# Fitting a minibinder to a GmrSD domain protein

How does a small protein cover exposed aromatic and aliphatic side chains while satisfying the polar groups scattered among them? Burying nonpolar surface is generally favorable, but a polar group that loses its water needs a new partner. This site on a GmrSD restriction endonuclease domain-containing protein poses that problem across both helices and loops.

The target sequence: TGGTADRNRSHWSTSKTPSYTKSVSWQHHLWADKYERYSDEFEQEHEFNNYRNRLGDLVLLPRGSNQSYGDLCYDQKQPHYIKENLLAKSLCPLAYMNNPNFNQLRNVFGLPFKPHDSFKKQDVDERQSLYKIICENIWDHNL

The starting design, a helical minibinder of 73 residues: DPIKELRKLIKEFKIKTKIEKELLEGDFINKDDFEKLMEKHGAKPENFFRLFFYILENGISLKEVRKELKKND

The predicted pose of the binder on its target:
């Protein structure tokens, strides 16, 4: 009469449980919303906001991870990115040391991943370009 | 099998080669424009990035990815 939940647990542990995958934030900003820290690169705040909202300033993180970073500035967050997904991890210099799987990935795909000790206007541009190059290599089908 | 799963994700996420073509033809992509582009194709922005993540972390060759995307178009 009384069954165990072993069969149900096995199903749930092997399935792609959709609920937690719906709890991601694709809009984790590498730049906190702190224009004053970027006023040497941007004469006006709306210029900063324009750049901050580009894909080069974004990475996908689980919602909990995104919230745990709060409004920390890049230099405070970057050392912690080593534990995140590949795109965030690749910002951290440590990801390039003693990590043969990642180094093989870079070499095999010929992708211009590089560490970003700081994240300024030029770095946003570089990440934007990286995303475009990845897209070109993956989806360049002459339709 | 990572290729079989890739095929399933491409179809489930509704990622088609036309999406990438429109991304590459633009001079700039901000988050609002990206969201509008994804919505135009019935796709979710997070699923585009999830596909990136899956491909890169599983070391799936770009040749195999292109092959699977072309089949889905």
């Amino acid at each position: 009469t009384g069954g165990t939940a072993d069969r149900n647990r096995s199903h749930w542990s092997t399935s792609k449980t959709p609920s937690y995958t719906k709890s991601v934030s694709w809009q984790h900003h590498l730049w906190a919303d702190k224009y004053e820290r970027y006023s040497d690169e941007f004469e006006q705040e709306h210029e900063f906001n324009n750049y901050r909202n580009r894909l080069g300033d974004l990475v996908l993180l689980p919602r909990g991870s995104n919230q745990s970073y709060g409004d920390l500035c890049y230099d405070q967050k970057q050392p912690h990115y080593i534990k995140e997904n590949l795109l965030a991890k690749s910002l951290c210099p440590l990801a390039y040391m003693n990590n043969p799987n990642f180094n093989q990935l870079r070499n095999v795909f010929g992708l211009p991943f590089k560490p970003h000790d700081s994240f300024k206007k030029q770095d946003v541009d570089e990440r934007q370009s990286l995303y475009k190059i990845i897209c070109e290599n993956i989806w360049d089908h002459n339709l | 099998d990572p290729i079989k799963e890739l095929r399933k994700l491409i179809k489930e996420f509704k990622i088609k080669t036309k999406i990438e073509k429109e991304l590459l033809e633009g001079d700039f992509i901000n988050k609002d424009d990206f969201e509008k582009l994804m919505e135009k194709h019935g796709a979710k922005p997070e699923n585009f990035f999830r596909l990136f993540f899956y491909i890169l972390e599983n070391g799936i060759s770009l040749k195999e990815v292109r092959k699977e995307l072309k089949k889905n178009d």

All structures here are computed, so every effect on binding is a prediction rather than a measurement. Each variant is compared with the parent sequence, the best design up to that point.

## 1. What does K31Q do in the binder's third helix?

It is predicted to impair binding. The parent's lysine lies against target Q27, N53 and L58, and its backbone hydrogen-bonds to that of target N53. With glutamine, the binder cannot be placed reliably. Lysine's longer hydrocarbon stem may suit this surface better, though that is an inference. K31 stays.

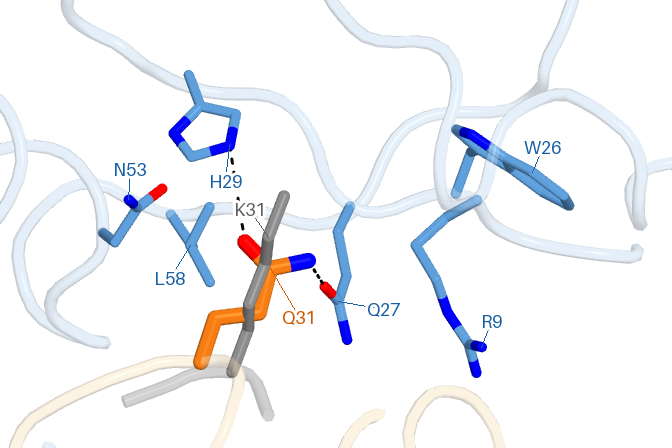
K31Q, with the old side chain in gray, the new one in orange, and target residues including Q27, N53 and L58 in blue. Each close-up shows one of several predicted models, with close polar atoms joined by dashes; the description keeps to bonds found in a majority of the models.

## 2. How does the fourth helix respond to E46P with F48D?

Predicted binding is greatly reduced, and both changes are dropped. In the parent, binder E46 rests against target W26, and binder F48 against target C135 and W139. The variant has no dependable bound structure. Proline can disturb a helix, and aspartate puts a charge beside nonpolar groups, so either could be responsible.

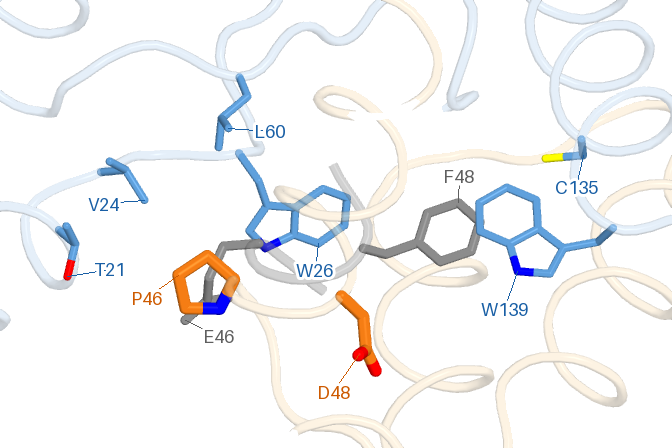
E46P and F48D, laid onto the earlier design's pose, near target W26, C135 and W139.

## 3. What follows from I29F in a loop and F53W in the fourth helix?

The modelled interface improves. Binder I29 offered a backbone hydrogen bond to target Q128; phenylalanine lies against that residue and makes a main-chain hydrogen bond with target L55. At binder position 53, tryptophan keeps the contact with target N85 and also reaches P18 and L60.

Both side chains are larger and plausibly cover more surface, but the credit cannot be divided. This variant becomes the parent sequence.

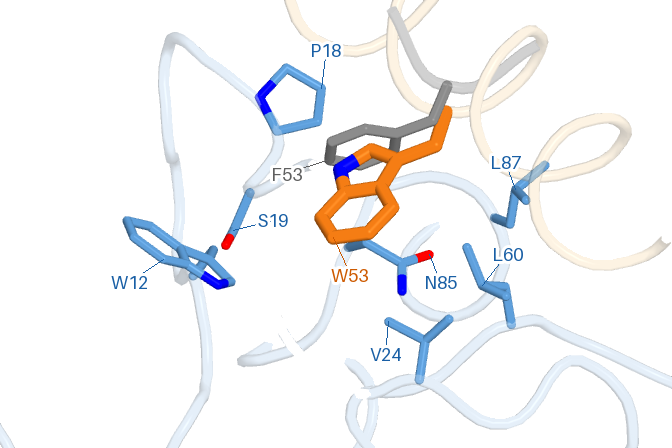
F53W beside target P18, L60 and N85.

## 4. What happens at the same position with W53N?

Predicted affinity is higher. The binder gives up tryptophan's contacts with target P18 and L60, while the asparagine sits against target N85 and L87 and hydrogen-bonds to the backbone of L86 and L87.

Even a leucine has polar main-chain atoms, and a small amide that pairs with them apparently serves better here than a broad ring. W53N is carried forward.

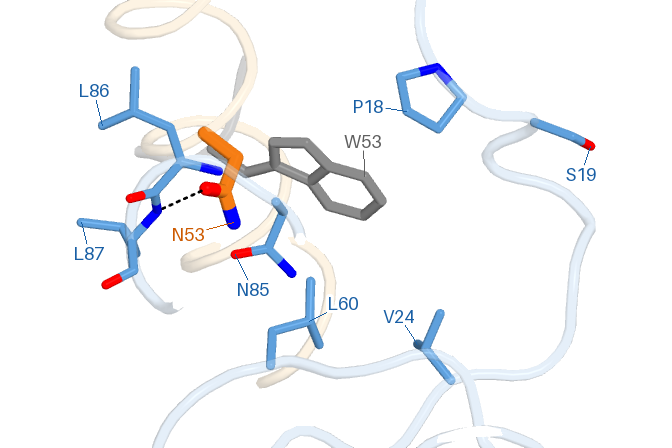
W53N among target residues including N85, L86 and L87.

## 5. And one residue along, with Y54W?

Predicted binding is essentially unchanged. Binder Y54 leans on target Y20, whereas tryptophan only grazes it. A larger ring need not make closer contact, and the parent keeps its tyrosine.

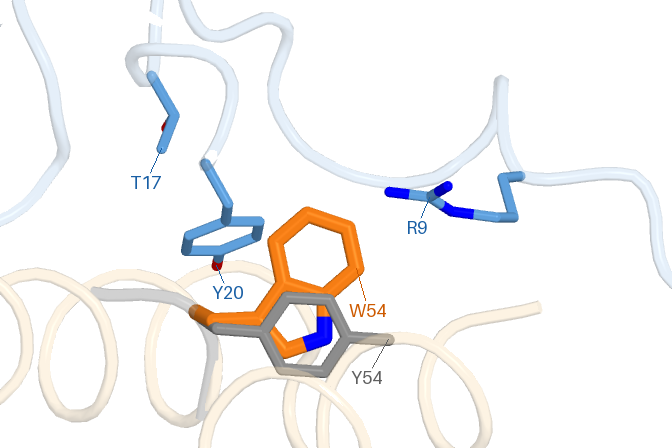
Y54W with target R9, T17 and Y20.

## 6. How do P45L and F49R fare together in the fourth helix?

The variant is a far poorer predicted binder and is set aside. In the parent, binder P45 and F49 both meet target W26, and F49 also touches target L60 and Y131. No trustworthy arrangement emerges for the variant. Burying arginine's charge in this largely nonpolar patch is a likely cost, although losing the proline may matter too.

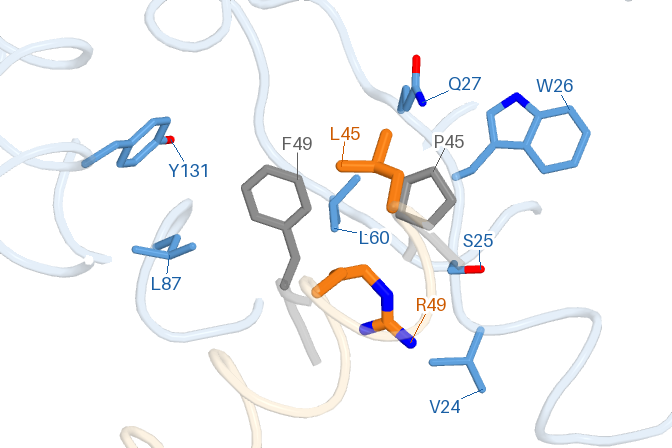
P45L and F49R near target W26, L60 and Y131.

## 7. Does removing a charge with E57Q matter?

Predicted affinity stays about level. From the fourth helix, binder E57 touches target L86 and hydrogen-bonds to its backbone, while glutamine makes only glancing contact. That bond seems to add little net benefit, perhaps because water can replace it. E57 is retained.

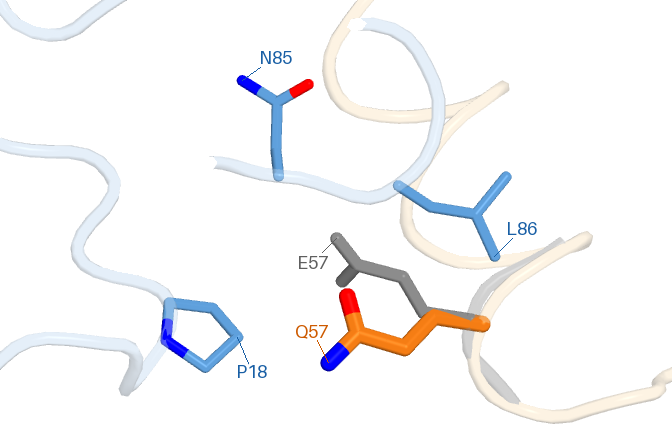
E57Q beside target P18, N85 and L86.

## 8. What about E46R in the fourth helix with L62I in the fifth?

The modelled interface deteriorates, so neither is kept. Binder E46 touches target V24 and W26, but arginine retains only V24. Likewise, binder L62 meets target N137 and I138, but isoleucine retains only N137. Each change loses a nonpolar partner, and the first also reverses a charge; this pair cannot tell us which matters more.

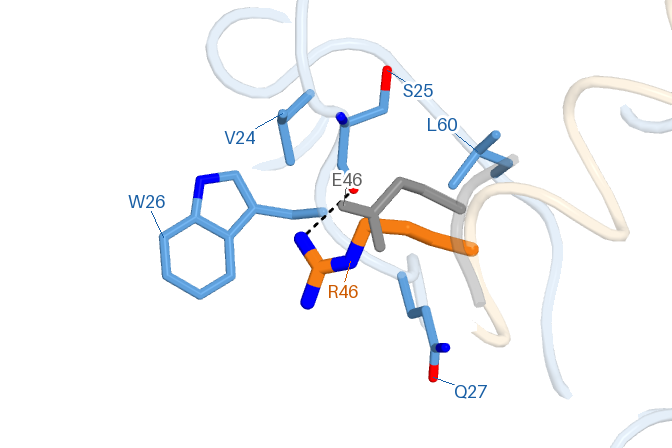
E46R near target V24, S25 and W26.

## 9. Where do R50Y and N53A take the design?

Predicted affinity is much lower. In the fourth helix, binder R50 lies along target Y20 and V24 and hydrogen-bonds to the backbone of target K22. Tyrosine touches target T17 and Y20 without that bond. Alanine at binder position 53 makes no lasting contact, surrendering the bonds to the backbone of target L86 and L87.

Leaving those main-chain groups without binder partners may explain the loss, though neither change is isolated. The parent stands.

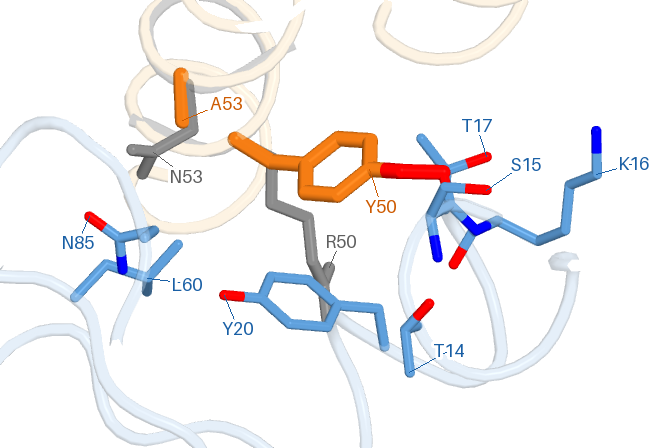
R50Y and N53A with target residues including T17, Y20 and N85.

## 10. What does E20F do in the second helix?

It is predicted to improve binding greatly. Binder E20 sat against target C135 and W139 and hydrogen-bonded to H141. Phenylalanine forgoes that bond, keeps the other neighbors and adds target I138. An aromatic ring probably suits this nonpolar patch much better than a carboxylate, which is costly to strip of water.

Elsewhere, binder K21 now meets target W139 and binder D27 forms a salt bridge with target K132, while binder F48 loses contact with W139. E20F joins the parent sequence.

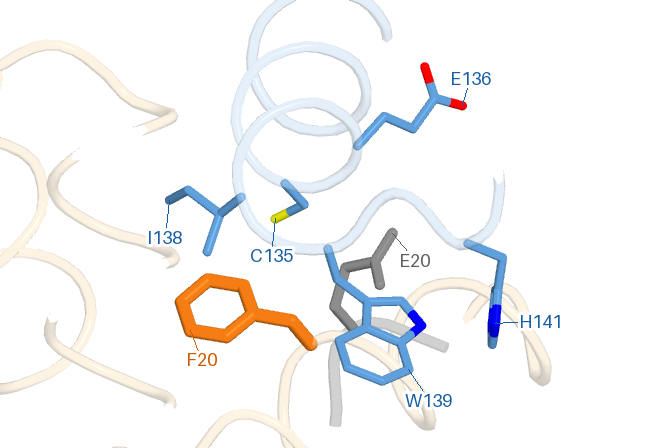
E20F among target C135, I138, W139 and H141.

## 11. What of K21T, right next door?

Predicted binding is much the same. Binder K21 rests against target W139, and threonine hydrogen-bonds to it instead. The trade appears roughly even, so lysine remains.

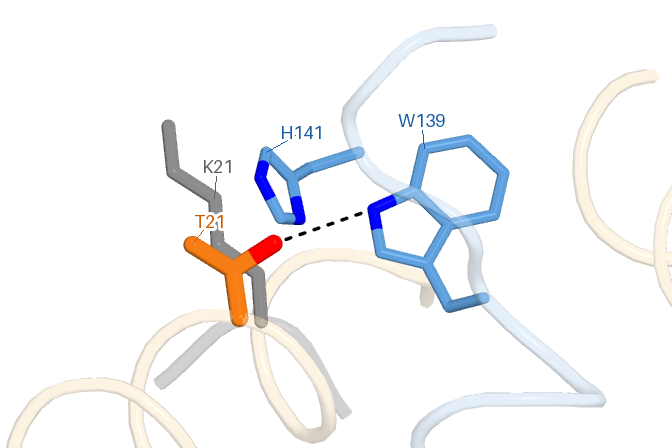
K21T with target W139 and H141.

## 12. How does the binder take K31I together with R50I?

The modelled interface neither improves nor deteriorates appreciably, and the parent is kept. Binder I31 preserves lysine's contacts with target W26, Q27, N53 and L58, including the main-chain bond, but loses a hydrogen bond to target H29. Binder I50 only brushes target Y20, V24 and L60 and lacks arginine's bond to the target K22 backbone.

Set beside K31Q, this suggests that position 31 values nonpolar bulk more than charge. It also points toward N53A in variant 9, although tyrosine at position 50 could carry its own penalty.

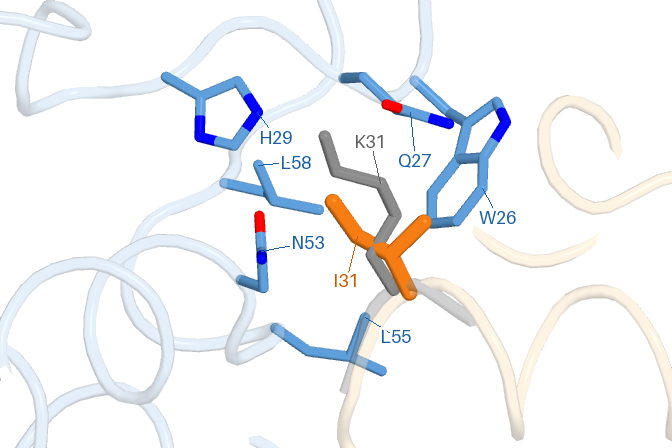
K31I near target W26, Q27, H29, N53 and L58.

## 13. What comes of L9I in the first helix with N30Y in a loop?

Predicted affinity hardly moves. Binder L9 contacts target Y20, which isoleucine only skims here. Binder N30 lightly touches target N53, R54 and L55, while tyrosine settles against R54. The effects may be small or may cancel, and neither change is adopted.

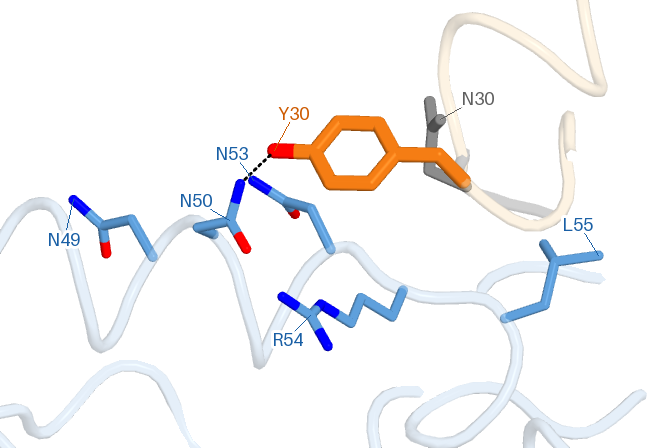
N30Y beside target N53, R54 and L55.

## 14. What if D1G at the N-terminus accompanies L62E?

Predicted binding is effectively unchanged, and the parent stays. Binder position 1 has no persistent target contact in either form. Binder L62 touches target L111, I134, N137 and I138, whereas glutamate keeps only N137. The contacts do not explain why this is tolerated, but the result hints that E46R was the costlier change in variant 8.

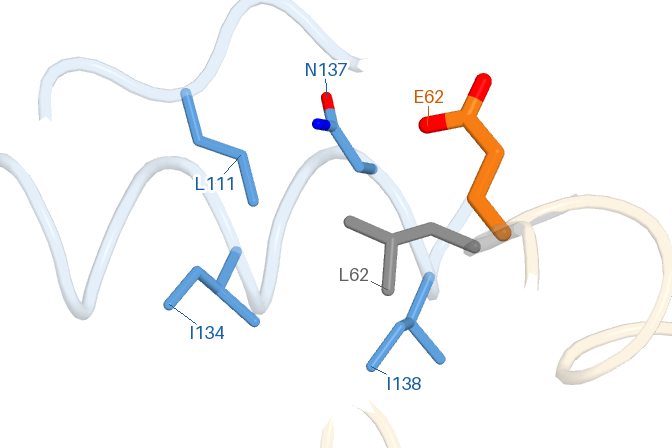
L62E with target L111, I134, N137 and I138.

## 15. How does L9I behave alone?

The variant is about as good a predicted binder as the parent. This time isoleucine, like leucine, lies against target Y20, suggesting that either aliphatic shape will serve. L9 is kept.

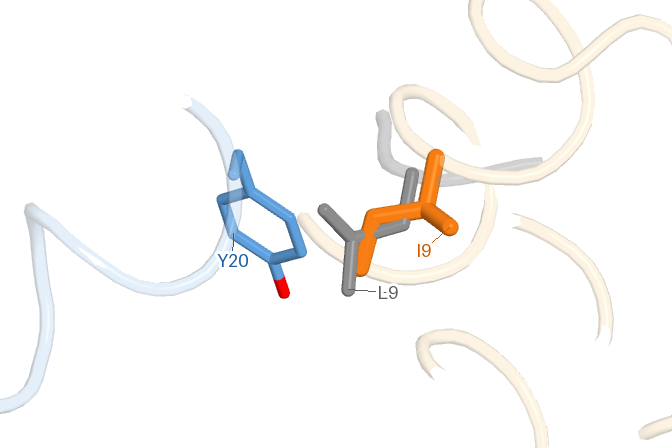
L9I beside target Y20.

## 16. What is the effect of E12L in the first helix?

Predicted affinity is about the same. Binder E12 scarcely reaches target Y20, and leucine finds no consistent partner. Added nonpolar surface presumably earns nothing when it covers nothing, and the change is not carried forward.

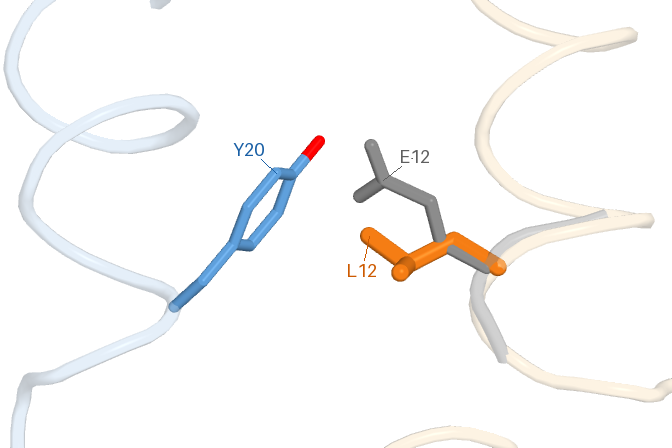
E12L near target Y20.

## What does this target want from a binder?

The best design carries E20F, I29F and F53N, and is a far better predicted binder than the start.

Its sequence: DPIKELRKLIKEFKIKTKIFKELLEGDFFNKDDFEKLMEKHGAKPENFFRLFNYILENGISLKEVRKELKKND

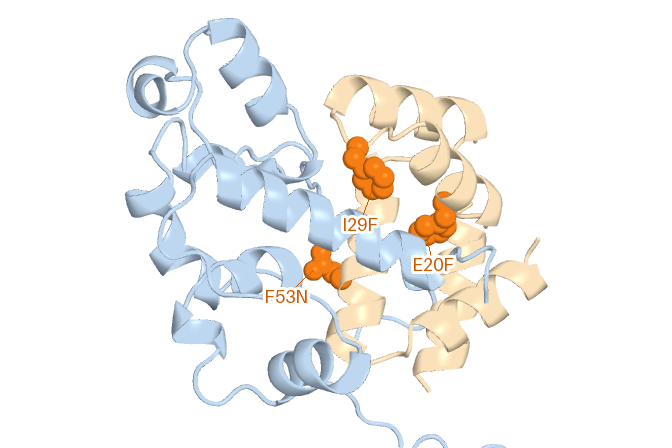
The whole final complex, with the target in pale blue, the binder in pale orange and side chains that differ from the start as orange spheres.

The predictions most clearly favor a nonpolar ring at binder position 20, against target C135, I138 and W139. They also favor a small amide at binder position 53, where asparagine pairs with the backbone of target L86 and L87.

Other phenylalanines cover the surface between these patches: binder F49 meets target W26, L60 and Y131, and binder F52 meets target Y131, I134 and C135. Binder F29 adds packing around target Q128 and Y131 and a main-chain bond to target L55, though its own contribution is never isolated. Binder position 31 appears to need a substantial hydrocarbon portion, from lysine or isoleucine, while positions 9, 12, 21, 30, 54 and 57 tolerate the changes tried.

The predictions disfavor glutamate at binder position 20 and glutamine at 31. With less certainty, because the changes come in pairs, they also argue against charges at 48 and 49, replacing P45 or E46, and trimming position 53 to a side chain that cannot hydrogen-bond to the target's backbone.